Researcher: A tyrosine on a target helix stands out at this site, among small hydrophobic residues and exposed loop backbone. The target is 2-amino-4-hydroxy-6-hydroxymethyldihydropteridine pyrophosphokinase from Candidatus Marinimicrobia.

Its sequence is: MTLVALSLGSNLDQPETQVRQALTRIEQVFTNFRASSLYLTQPVGGPDQPDFVNAGAVIETSLEPAALMTYFHKLEVEFGREPSPERNLPRTLDIDLIFYGNTIHDAPELTIPHPRFHERRFVLEPLAEIAPQLIDPLSGKTIRQLLIDCPDQHRVFRTSH

The starting minibinder, 83 residues long, is: DLDDLEDELVDLLVDLQLVKKALEKMAKAAASGGGDDSGDEMKKKLESLMEKVMEVHKILQEIFKVLKKLKKDKKDKKDKKKQ

The predicted pose of the binder on its target:
């Protein structure tokens, strides 16, 4: 069993519902599930986009990274289906693999740890809530230390519920 | 068909993980049953079954690796034909 850290995001019409439903599906499938609170974050570079809802999760699994990514891609497709005959540009659910134990893998199709997570407050804040002592194998820093050192100054607001 | 097989293999891997989770829960319940011989016997049977489930899961992951390699090789041959 390998400990895996995840980041989830959605900015659809009901992004809190999308993220909660995704977390519920992940809890049903994987063991030792822990999820952060939901966080409200502003999109970068676009004044006309809705706010994102982000969350972090930790699981344990025996699935290897490639199979795990195939599963999450299938879940993303399921959540990104068009709901009506009217064409809307959907903001699909995003599920990012942040850590897979202490694995360091650098390939075009899959990079572990995620290549930009350390620059993203919306990834680090939720993970720091549930796994502040988790160690990034690249830097040797904990998630808490990475959050302190994070250059992203965008505010991330924990929702009350 | 290779895409369909990839999806089916992932579904099987997930199902086996769910079966293992259920067996672990049942084994904990059997261990909590007052410590008689029938509870211990049930726990041992459930642990033996979990080992078999994990063995099948390991085999399926090796098959998935072979499938991913076959898909990559097939894509590489198509790319060479385009050149």

How should I take your answers?

Modeller: The structures and outcomes alike are computed predictions, plausible but unconfirmed by measurement.

Researcher: What does K to S at position 65 do in the binder's second helix?

Modeller: Predicted affinity holds about level. Serine gives up the salt bridge to the target's E64, but the binder's E62 also stops sitting near that like charge, so the effects may cancel. The starting design stays.

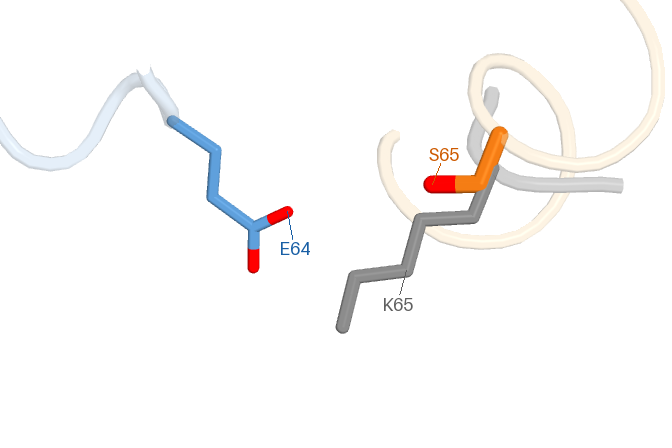
K to S at position 65, with the old side chain in gray, the new one in orange and the target's E64 in blue. Throughout, dashed lines are the polar contacts of just the one model drawn; a bond that most other predictions lack is treated as absent in the text.

Researcher: And Q to A at position 61 with F to L at position 64?

Modeller: That variant scores far below the starting design and is dropped. The binder's Q61 hydrogen-bonds to the backbone of target S62 and E64, while its F64 covers target A66 and A67. The variant has no reliable placement, and either loss could be responsible.

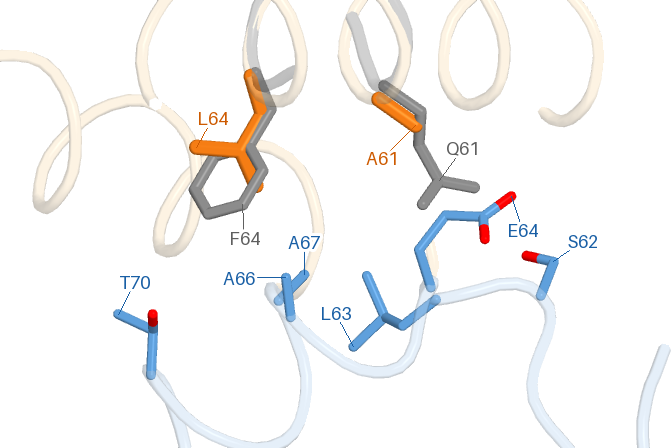
Q to A at position 61 and F to L at position 64, beside target S62, E64, A66 and A67.

Researcher: What about L to V at position 13, in the first helix?

Modeller: Computed binding goes down sharply, so leucine stays. It rests against the target's L63, and the shorter valine may not reach, besides suiting a helix less well. Its contacts are unknown because the complex becomes uncertain.

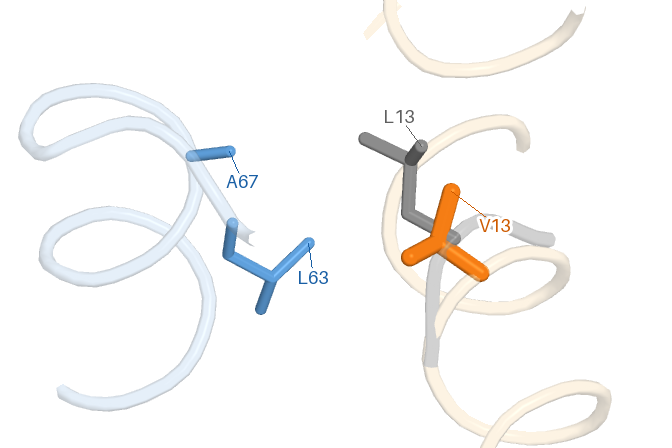
L to V at position 13, near target L63 and A67.

Researcher: How about D to A at position 7 with K to R at position 65?

Modeller: It roughly ties with the starting design, and neither mutation is kept. Alanine still touches the target's K74, though a backbone hydrogen bond goes, and arginine preserves the salt bridge to target E64.

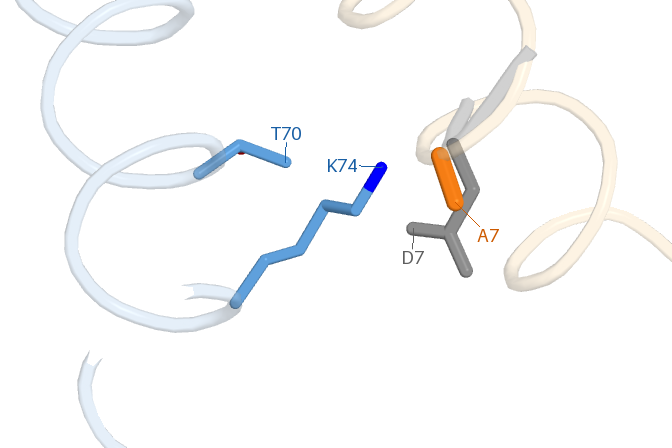
D to A at position 7, with target T70 and K74.

Researcher: What happens with K to A at position 68?

Modeller: Predicted affinity falls, so lysine remains. It only grazes the target's T70, yet with alanine that contact disappears, the binder's E6 loses target T70, and its D7 stops leaning on target K74. Lysine may help seat this end of the interface.

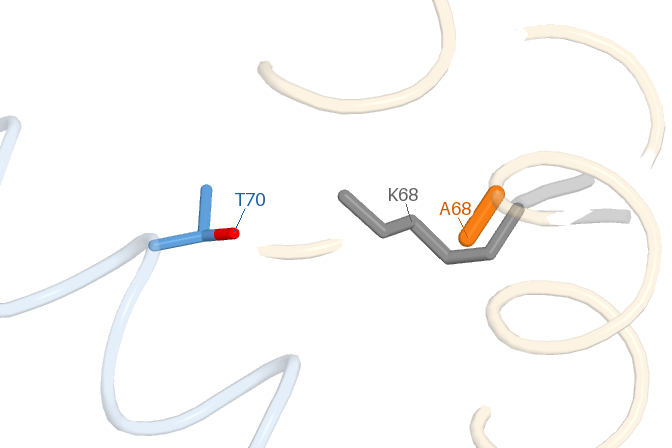
K to A at position 68, beside target T70.

Researcher: And L to E at position 18 with Q to L at position 61?

Modeller: The pair comes out far behind in the prediction and is discarded. Glutamate puts a charge where leucine meets the target's V29, and the leucine side chain at 61 cannot make glutamine's hydrogen bonds. Either could hurt, but there is no trustworthy complex to inspect.

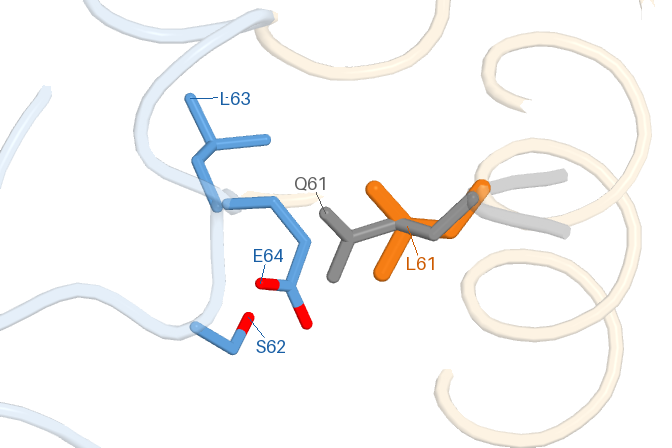
Q to L at position 61, with target S62, L63 and E64.

Researcher: What about V to Y at position 14 with H to I at position 57?

Modeller: Computed binding goes down steeply, and the starting design stands. The binder's V14 nestles against target V29 and Y71, where tyrosine may be too large. Isoleucine cannot reproduce histidine's hydrogen bond to target S62. The docking becomes uncertain, and the two effects cannot be separated.

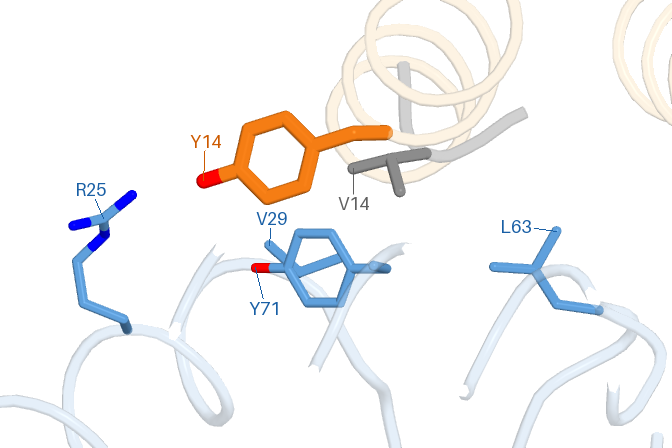
V to Y at position 14, among target R25, V29, L63 and Y71.

Researcher: How does L to F at position 18 fare with Q to V at position 61?

Modeller: It scores far below the starting design and is set aside. No dependable arrangement emerges. A ring may fit poorly against the target's V29, and valine lacks the amide that bonds to the target's loop backbone.

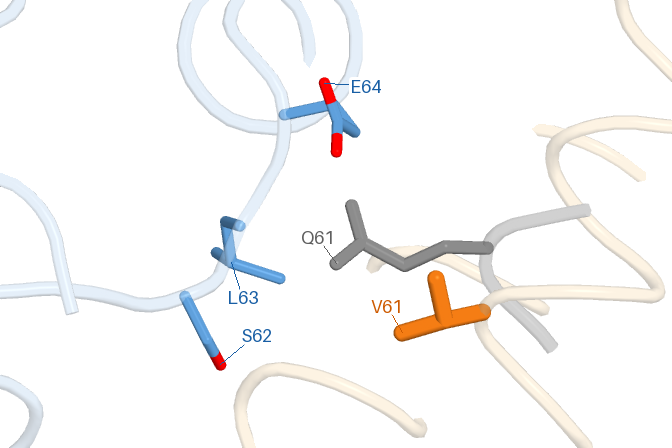
Q to V at position 61, beside target S62, L63 and E64.

Researcher: And D to G at position 36 with K to E at position 74 of the binder?

Modeller: Predicted affinity is essentially unchanged, so neither is adopted. Position 36 lies in a loop and 74 in the second helix, and neither has a lasting target contact before or after.

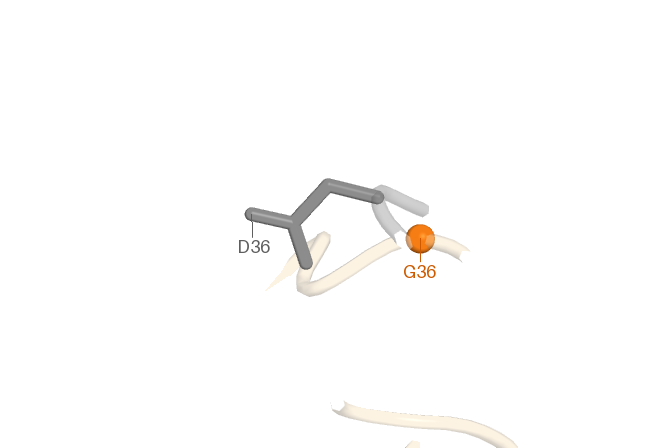
D to G at position 36, with no target residue near enough to show.

Researcher: What does H to M at position 57 do?

Modeller: It comes out ahead in the prediction and becomes the best design so far. Methionine loses the hydrogen bond to target S62 and only brushes S62 and L63, so local contacts don't explain the gain. Elsewhere, the binder's Q17 gains contact with target V29 and its K21 with target Q28 and F30, while its D7 leaves target K74. The binder may settle differently.

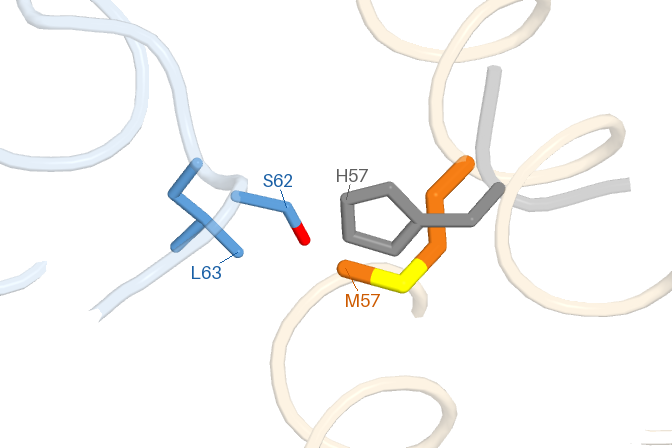
H to M at position 57, next to target S62 and L63.

Researcher: With M57 in place, what about L to F at position 18?

Modeller: Computed binding goes down, and leucine is retained. It sits against the target's V29, whereas phenylalanine merely skims Q28 and V29, suggesting a poorer fit. The binder's K21 also loses its hydrogen bond to the backbone of target Q28.

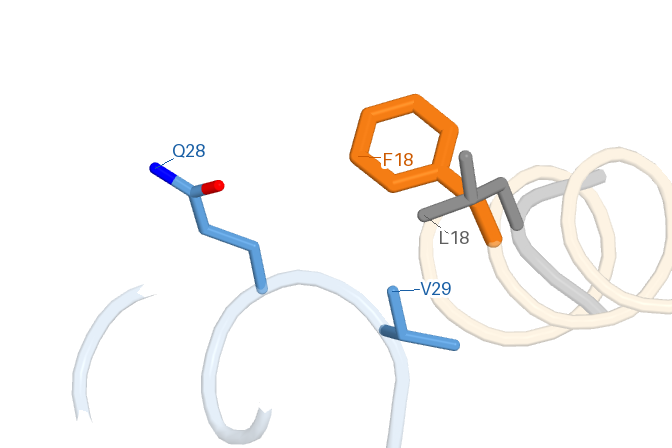
L to F at position 18, near target Q28 and V29.

Researcher: And L to K at position 18 with K to N at position 21?

Modeller: Predicted affinity rises, and both join M57 in the best design so far. Lysine still lies against target V29, presumably through its hydrocarbon stem. Asparagine hydrogen-bonds to V29's backbone, replacing the old lysine's bonds to target E27, Q28 and F30. The binder's Q17 regains hydrogen bonds to target T61 and S62, though its E6 loses the one to target T70. Neither mutation can be credited alone.

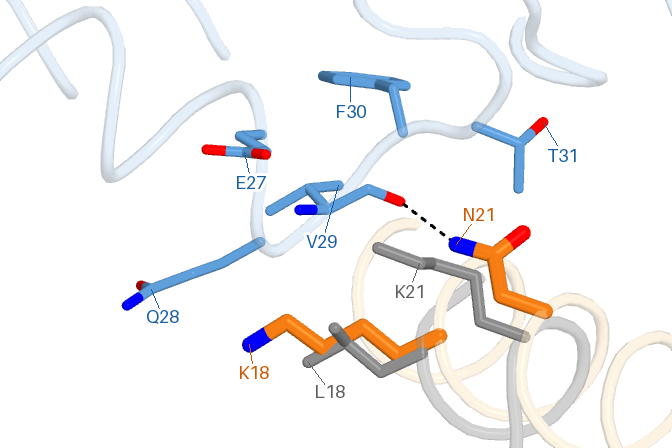
L to K at position 18 and K to N at position 21, along target E27 to T31.

Researcher: What about K to Y at position 18?

Modeller: That variant scores far below the best design so far, so lysine stays. Tyrosine makes only glancing contact with target Q28 and V29, and the binder's M57 comes off target S62. As with phenylalanine, a rigid ring seems to fit less well than an aliphatic chain.

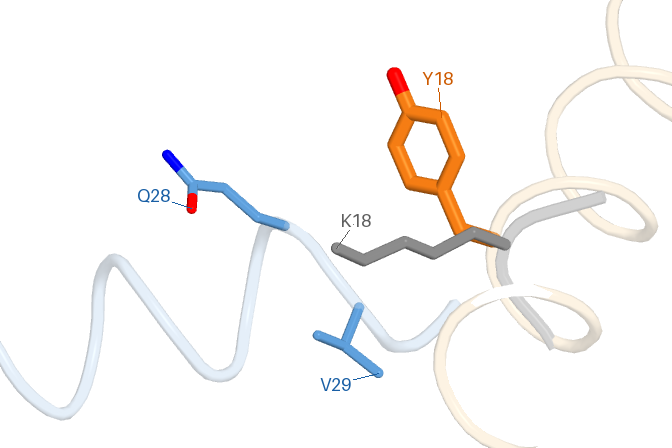
K to Y at position 18, beside target Q28 and V29.

Researcher: How about V to F at position 14 with K to L at position 20?

Modeller: Predicted affinity falls a long way, and both are dropped. Phenylalanine still meets target V29 and Y71, and leucine, like lysine, meets target M1. But the binder's E6, D7 and M57 lose contacts with target T70, K74 and S62, respectively. The ring may wedge the surfaces apart, although its effect isn't isolated.

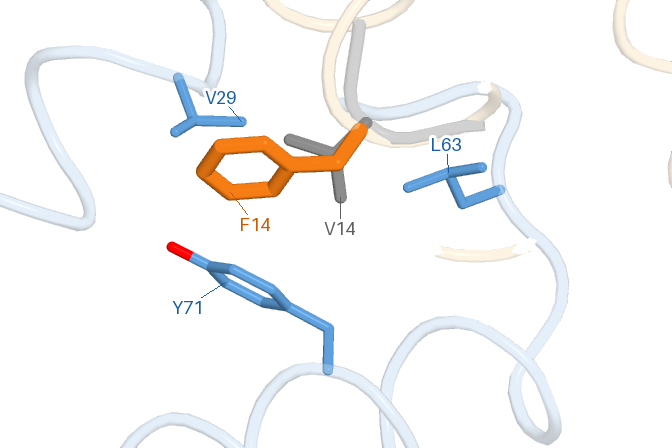
V to F at position 14, among target V29, L63 and Y71.

Researcher: And K to V at position 20 with M to E at position 54?

Modeller: Computed binding goes up, and both are kept. Valine maintains the contact with target M1, while glutamate hydrogen-bonds to target S62 from a previously unengaged position in the second helix. The binder's E24 and K68 gain hydrogen bonds to target T31 and T70, though its D7 loses the one to target K74. The added polar contacts may explain the gain, which belongs to the pair.

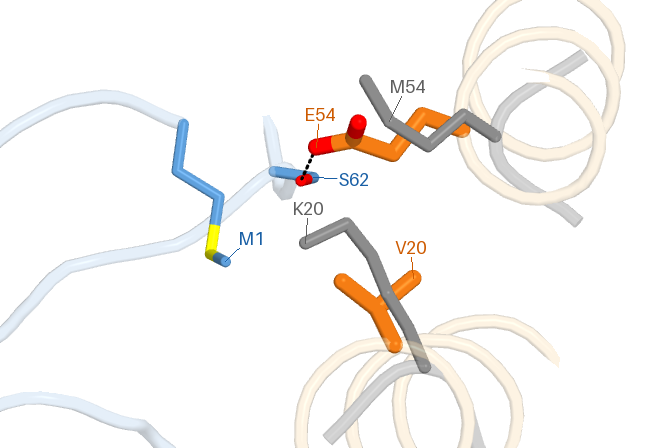
K to V at position 20 and M to E at position 54, with target M1 and S62.

Researcher: Which design is best overall?

Modeller: The one carrying K18, V20, N21, E54 and M57. It comes out far ahead of the start in the prediction, with a confidently modelled interface.

Its sequence is: DLDDLEDELVDLLVDLQKVVNALEKMAKAAASGGGDDSGDEMKKKLESLMEKVEEVMKILQEIFKVLKKLKKDKKDKKDKKKQ

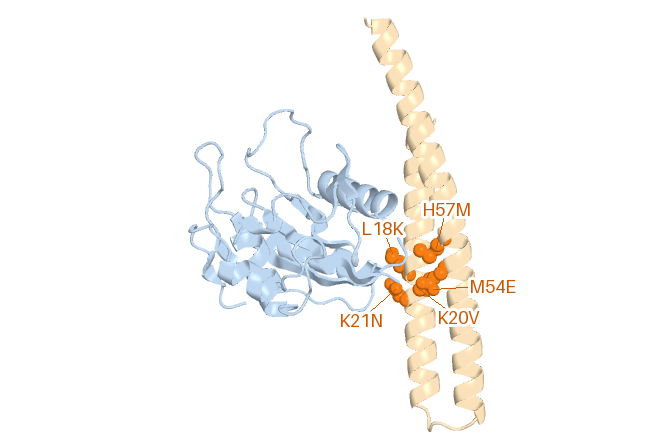
The whole final complex, with the target in pale blue, the binder in pale orange and the side chains that differ from the start as orange spheres.

Researcher: So what does this target want from a binder?

Modeller: On the first helix, the predictions favor leucine at 13 against target L63, a compact valine at 14 against target V29 and Y71, and an aliphatic stem at 18. Amides at 17 and 21 bond to exposed target backbone.

On the second helix, they favor methionine over histidine at 57 and keeping lysine at 68 near target T70. Paired mutations also point to glutamine at 61 for backbone hydrogen bonds, phenylalanine at 64 over the target's alanines, and glutamate at 54 together with valine at 20. The salt bridge from 65 appears dispensable.

The predictions argue against shortening 13 or 68 and against rings at 18, and, less certainly, against rings at 14 or nonpolar side chains at 61.